# Side-chain swaps in a nanobody against a putative chitinase

The target is a putative chitinase from Sphingomonadaceae, possibly a single domain of it.

Target sequence: MDVRALQTAVGAKPDGVFGPVSFAALFQRCGASADRAAALAATAARYFAPYGIMDSPLRLAHFLGQVIHESGGFHYMEEIWGPTPAQQRYEGRADLGNSQPGDGKRYKGRGPIQITGRSNYRAYGQRLGIDLEGNPALAADPAIGLRIALEFWKMNGLNALADKDDVEGITHRINGGVNGLADRKAQLAKLKGWMR

Starting nanobody sequence: QVQLVESGGGLVQAGGSLRLSCAASGSDFSIFIAGWYRQAPGKQRELVAAISTLGITDYADSVKGRFTISRDNAKNTVYLQMNSLKPGDTAVYYCNLERIGGSGFTEYWGQGTQVTVSS

Here is the predicted structure of the unmutated complex.
Amino acid sequence: MDVRALQTAVGAKPDGVFGPVSFAALFQRCGASADRAAALAATAARYFAPYGIMDSPLRLAHFLGQVIHESGGFHYMEEIWGPTPAQQRYEGRADLGNSQPGDGKRYKGRGPIQITGRSNYRAYGQRLGIDLEGNPALAADPAIGLRIALEFWKMNGLNALADKDDVEGITHRINGGVNGLADRKAQLAKLKGWMR
Amino acid sequence: QVQLVESGGGLVQAGGSLRLSCAASGSDFSIFIAGWYRQAPGKQRELVAAISTLGITDYADSVKGRFTISRDNAKNTVYLQMNSLKPGDTAVYYCNLERIGGSGFTEYWGQGTQVTVSS
Repeated sequence: MDVRALQTAVGAKPDGVFGPVSFAALFQRCGASADRAAALAATAARYFAPYGIMDSPLRLAHFLGQVIHESGGFHYMEEIWGPTPAQQRYEGRADLGNSQPGDGKRYKGRGPIQITGRSNYRAYGQRLGIDLEGNPALAADPAIGLRIALEFWKMNGLNALADKDDVEGITHRINGGVNGLADRKAQLAKLKGWMR
Repeated sequence: QVQLVESGGGLVQAGGSLRLSCAASGSDFSIFIAGWYRQAPGKQRELVAAISTLGITDYADSVKGRFTISRDNAKNTVYLQMNSLKPGDTAVYYCNLERIGGSGFTEYWGQGTQVTVSS
């Protein structure tokens, strides 16, 4: 990846070290508020490289494009509870681990990838070393939510699909279909333009 | 565009066994909660068994200990092993895939396979 070119594209100092300041500029250019961008940047500076996200401009563009779409431009980090008819189906689902009264709401979708259900909160918590089952609101924290998104990306082999420029395949792995594909493609195209 | 094809239904004597299969195409099966539902004539469709992406299972009380759900993600297939069948198990059995989270709620249904248990 041409780090200096990317720094210039996002309005950061082109010093060849894509650190927290460069990531904050990137997230702000993606539409995050200054406060949200700073929180996300610290996590990205620490974790994007170990997850292979910085290995190519294509991987970075695909990861960010999907996260921007899933989070509504970094605005929504948890479901608004009605409950809607779909949300009513969360309660009492033993296959989600929602066996205790109120678990449907307690373990509603949170974070950029909207993890849902007690069992999923436990599983991601174990992988990250964070008690998400006992503290489900933490999954909506920008830093923790971004770590969950990175773990989801790794578990689902999405870097390999990004290497093939396969936005539709990635979308299928995220939501089981093509929901939001036009927006995901638009975000990807914009990001690719910054990384040329 | 996920397509689901059930197989393995048929006529069996009470006390017998059947194994239902549901093959998925058009998407990665591993991201879905997979399930079997059934509907007898004049009754509402009911959950029989479900298996999450983590392998966690749920069973209707009426089938616990007799039915076993399993999945083979490499073959994009979910199975229902049905043992000690009773006439009350007679129904159309439907395969279901469900994705919860991400951009909302996505689900797919198969066409159904008839299971008939004779006394």

The site is built from helices and loops, and includes target residues E70, R89, R93, D95, T116 and the stretch from H172 to G177. Numbering is sequential along each chain, with no antibody scheme.

All structures and outcomes here are unverified predictions from a structural model. Each mutant is compared with the reference, the best design so far, and every swap is in the nanobody.

## I to L at position 56, E to S at 107, Y to D at 108

Nanobody I56 rests on target D95, E107 pairs with R89, and Y108 hydrogen-bonds to the G176 backbone. Compared with the reference, this mutant shows a predicted loss of affinity. No reliable pose emerges. Losing two polar links may matter, but the swaps cannot be separated.

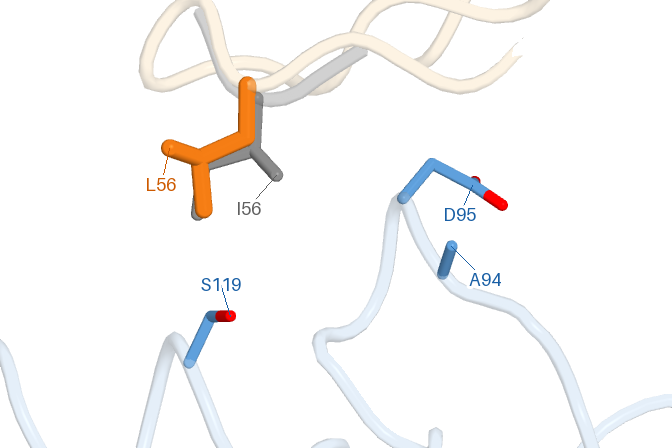
I to L at 56 near target A94, D95 and S119, with the old side chain gray, the new orange and the target blue. Only one of the repeated predictions is pictured each time, with dashes for its possible hydrogen bonds; a bond that most other predictions lack is treated as absent in the text.

## E to D at position 98

In CDR3, E98 forms salt bridges with target R89 and R93. The swap shifts predicted binding unfavorably, and the pose becomes uncertain. Aspartate keeps the charge but is one carbon shorter, so reach probably matters.

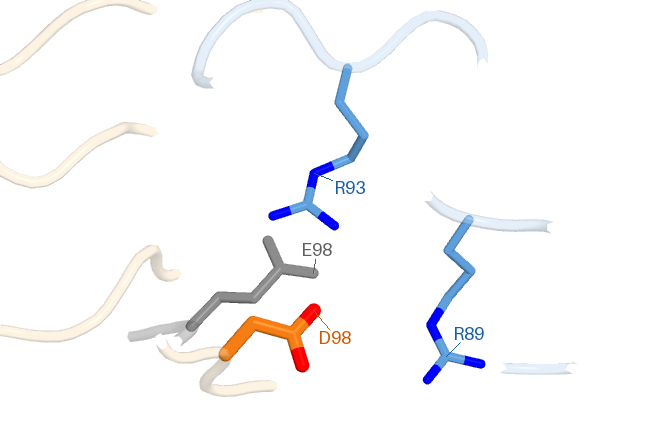
E to D at 98 with target R89 and R93.

## F to H at position 32, S to N at 52, F to D at 105

F32 lies against target G176, S52 against D95, and F105 against A86 and R89. What these swaps do is reduce predicted binding. The model cannot place the mutant confidently; making two phenylalanines polar may weaken packing.

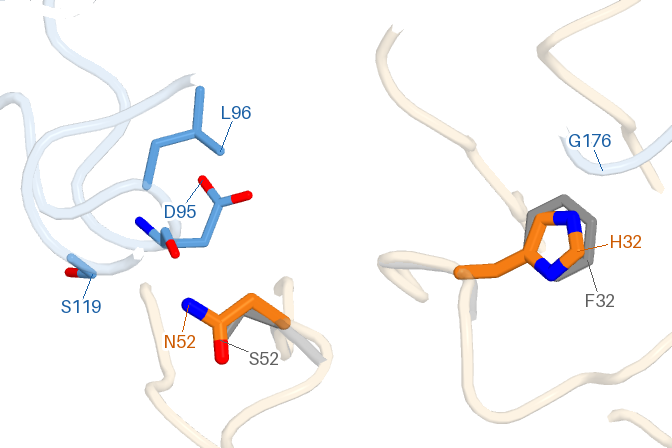
S to N at 52 and F to H at 32 near target D95 and G176.

## S to D at position 52, S to T at 103, F to L at 105

S52 meets target D95, and F105 meets A86 and R89. S103 hydrogen-bonds to R184 and, through its backbone, to E70 and N179. Think of this set as a predicted downgrade, with no dependable pose. Placing an acid beside D95 is one suspect among three.

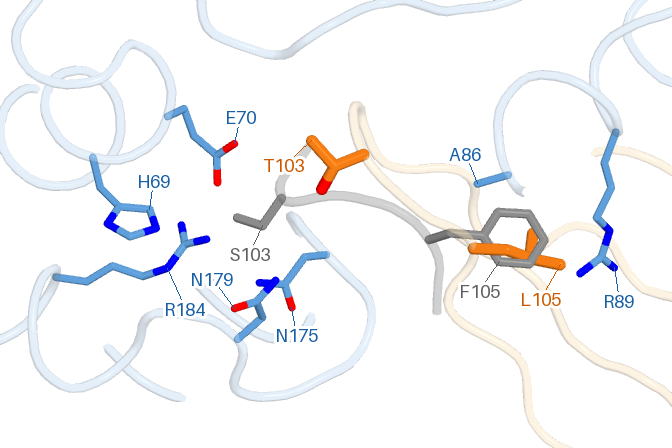
S to T at 103 and F to L at 105 near target E70, R89 and R184.

## I to V at position 33

I33, in CDR1, only grazes target R93, D95 and L96. The valine mutant is dropped, as it is predicted to bind worse. Its pose is unresolved, and such faint contacts do not explain the loss.

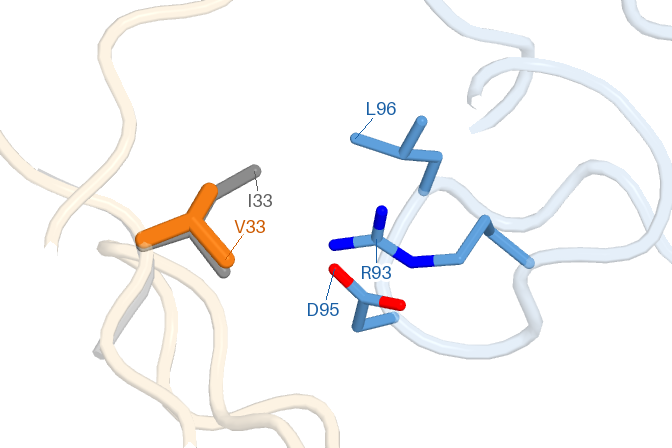
I to V at 33 with target R93, D95 and L96.

## S to L at position 27, F to Y at 105, E to D at 107

S27 brushes target H172, F105 contacts A86 and R89, and E107 pairs with R89. Against the reference, this mutant loses predicted affinity and lacks a trustworthy pose. The shorter acid may struggle to reach R89, though it is not tested alone.

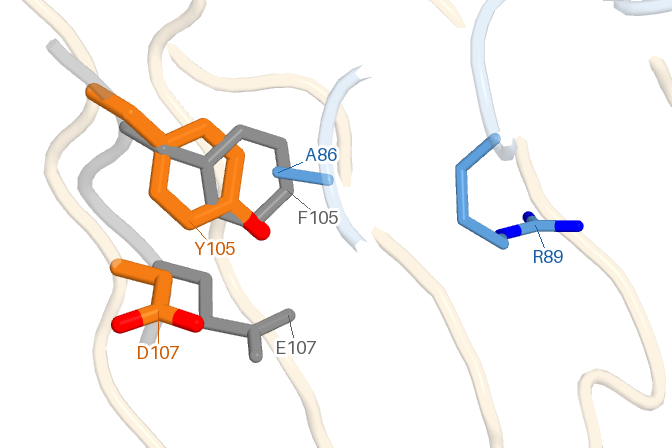
F to Y at 105 and E to D at 107 with target A86 and R89.

## S to L at position 103

S103 bonds to target E70, N179 and R184. Leucine here moves computed binding the unfavorable way, leaving no clear pose. It lacks a hydroxyl for R184, and its bulk may crowd this polar spot.

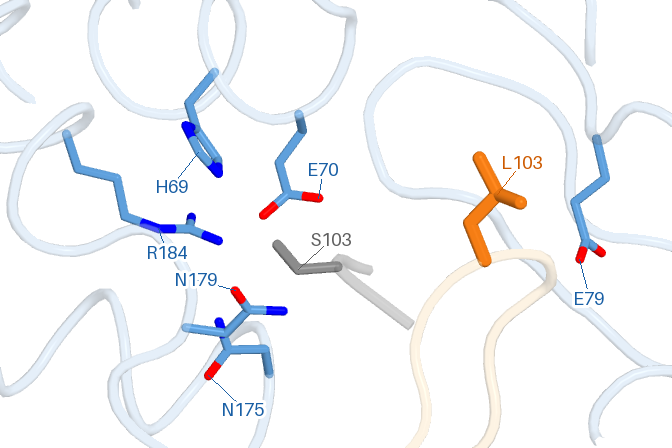
S to L at 103 near target E70, N179 and R184.

## G to D at position 101

G101, in CDR3, lightly touches target Q114 and T116. This swap lowers predicted binding, and the pose is in doubt. Glycine may supply a tight fit or backbone bend that aspartate cannot.

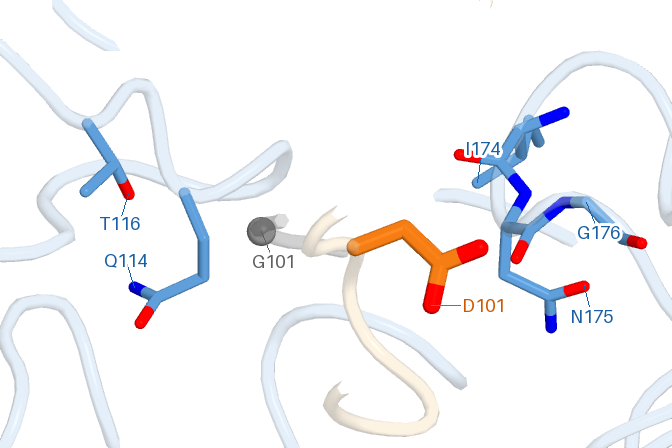
G to D at 101 near target Q114 and T116.

## D to G at position 58

D58, in CDR2, lies against target A94 and D95, bringing two negative charges together. Think of this swap as a large predicted upgrade; it becomes the reference. G58 hardly touches either residue, while nanobody T106 gains packing on G176. Relief of charge repulsion is the likely reason.

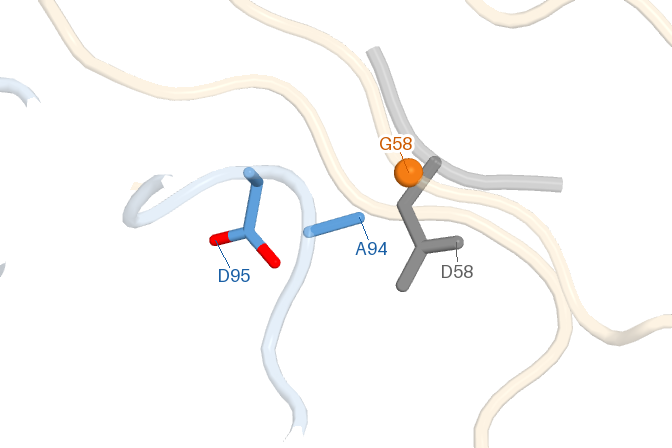
D to G at 58 with target A94 and D95.

## G to R at position 102

In the current reference, the G102 backbone hydrogen-bonds to target E79 and Q114. The arginine mutant is discarded, with far worse predicted binding. No convincing pose is found. Although E79 offers an opposite charge, a long side chain probably disrupts the loop's fit.

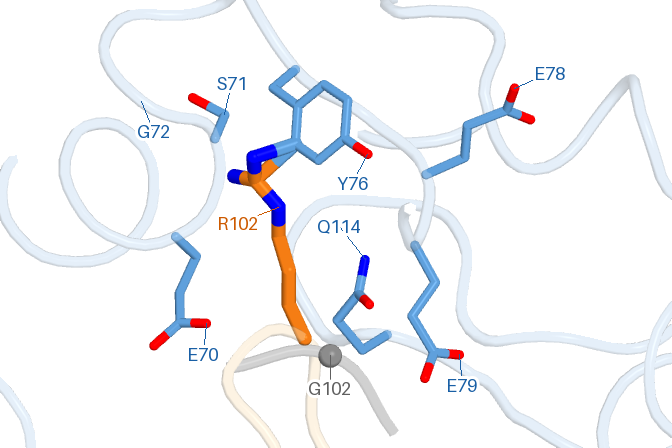
G to R at 102 near target E70, E79 and Q114.

## G to F at position 102

The same glycine, bonded to target E79 and Q114, now becomes aromatic. Relative to the reference, predicted affinity falls. F102 packs against I113, N120, Y124 and F152 and bonds to the Q114 backbone, and its neighbors gain backbone bonds. However, the E79 bond goes, nanobody L54 leaves N120, and T106 leaves G176. Accommodating the ring seems to cost more than it returns.

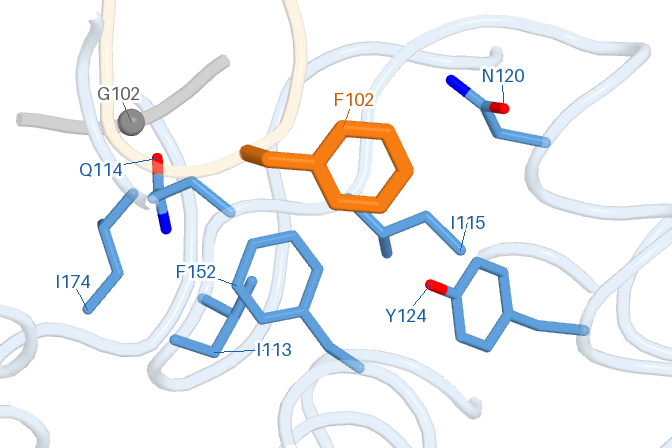
G to F at 102 among target I113, N120, Y124 and F152.

## T to I at position 57

T57, in CDR2, skims target A94 and D95. The swap leaves predicted binding about where it was and is not kept. Isoleucine makes equally faint contact, suggesting that this side chain contributes little.

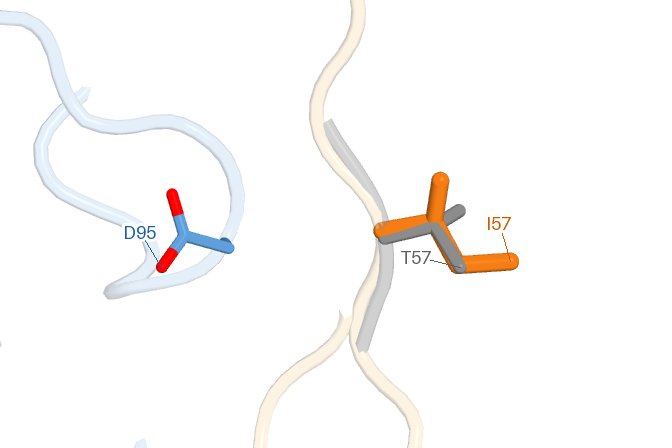
T to I at 57 beside target D95.

## I to L at position 31, I to N at 33, L to R at 54

I31 rests on target R173, I33 grazes R93, D95 and L96, and L54 contacts S119 and N120. Together, these swaps sharply reduce predicted binding, and no pose is credible. Two nonpolar side chains turn polar, which may spoil packing, but no single swap can be blamed.

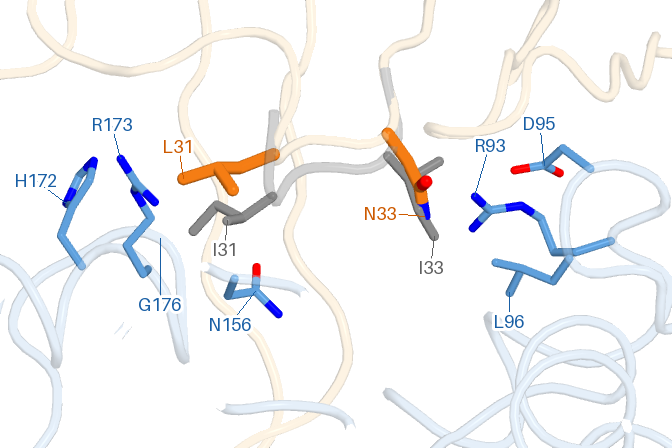
I to L at 31 and I to N at 33 near target R173, R93 and D95.

## D to I at position 28, I to V at 51, T to K at 57

D28 touches target H172 and forms a salt bridge with R173, while I51 and T57 sit marginally near D95. Think of this trio as a predicted upgrade; all three carry forward. I28 packs on H172 and G176, nanobody L54 gains contact with A123, and V51 and K57 remain peripheral. Nonpolar packing may outweigh the lost salt bridge, though the credit cannot be divided.

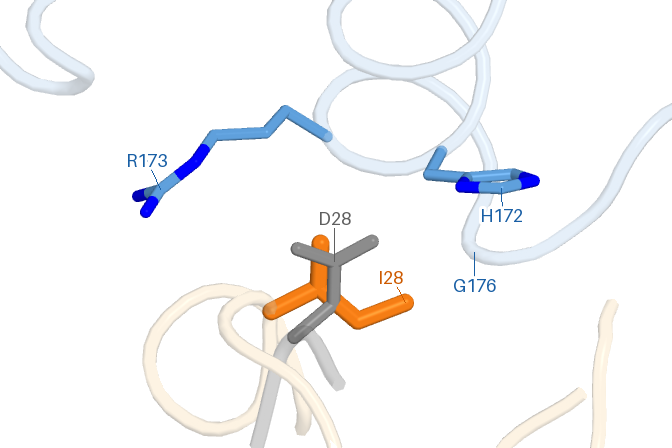
D to I at 28 with target H172, R173 and G176.

## S to D at position 27, I to V at 100, G to Q at 104

S27 brushes target R173, I100 packs on Y90, L96 and T116, and G104 lightly meets N175 and N179. This mutant is a keeper, predicted to bind better, and becomes the reference. Q104 hydrogen-bonds to E70 and lies against Q114, V100 retains Y90 and T116, and D27 stays marginal. Nanobody Y37 gains a bond to R89, while R99 loses packing on N175. The new hydrogen bonds may explain the gain, but no swap is isolated.

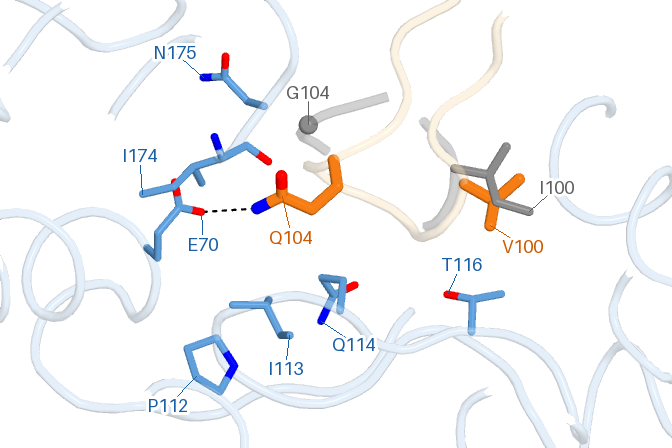
I to V at 100 and G to Q at 104 near target E70, Q114 and T116.

## G to Q at position 101

The G101 backbone now hydrogen-bonds to target Y90. Compared with the reference, the mutant shows a large predicted loss of affinity. Q101 bonds to E70 and packs on N175, but the Y90 bond disappears and the E79 bond passes from nanobody G102 to S103. As with aspartate, adding a side chain probably disturbs the loop.

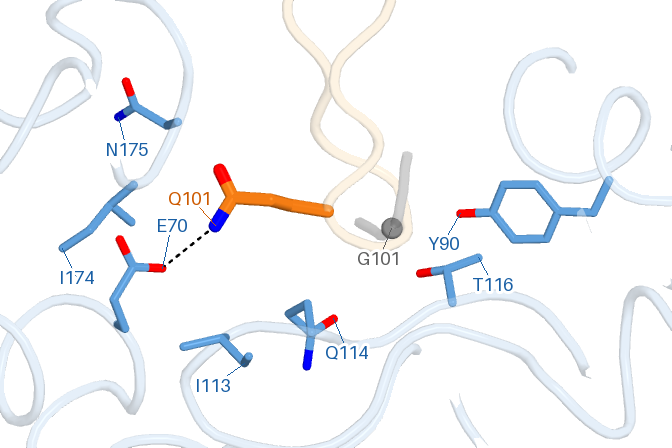
G to Q at 101 near target E70, Y90 and N175.

## The best design and what the target favors

The best design carries D27, I28, V51, K57, G58, V100 and Q104. Its modelled interface is confident, and it is predicted to bind far better than the start.

Final sequence: QVQLVESGGGLVQAGGSLRLSCAASGDIFSIFIAGWYRQAPGKQRELVAAVSTLGIKGYADSVKGRFTISRDNAKNTVYLQMNSLKPGDTAVYYCNLERVGGSQFTEYWGQGTQVTVSS

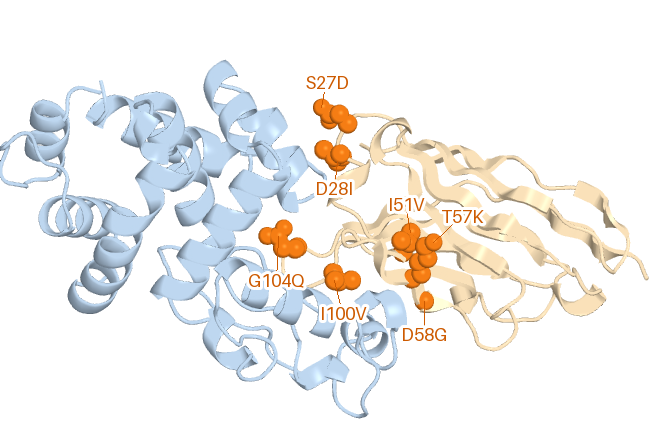
The final complex, with the target pale blue, the nanobody pale orange and changed side chains as orange spheres.

The predictions favor glutamate at nanobody position 98, long enough to reach target R89 and R93, supported by E107 and Y37 on R89. They favor glycine at 101 and 102, whose backbones bond to target Y90 and E79, along with isoleucine at 33 and serine at 103. Nanobody R99, T106 and Y108 bond to the target backbone from I174 to G176, and Q104 reaches E70.

Nonpolar side chains supply the packing: nanobody I28, I31 and F32 around target H172, R173 and G176, L54 on S119, N120 and A123, and V100 on Y90 and T116. These preferences are less certain, since their swaps come in groups.

Above all, the predictions argue against an acid at 58 beside target D95, a shortened acid at 98, and side chains at 101 or 102, even ones that make new contacts.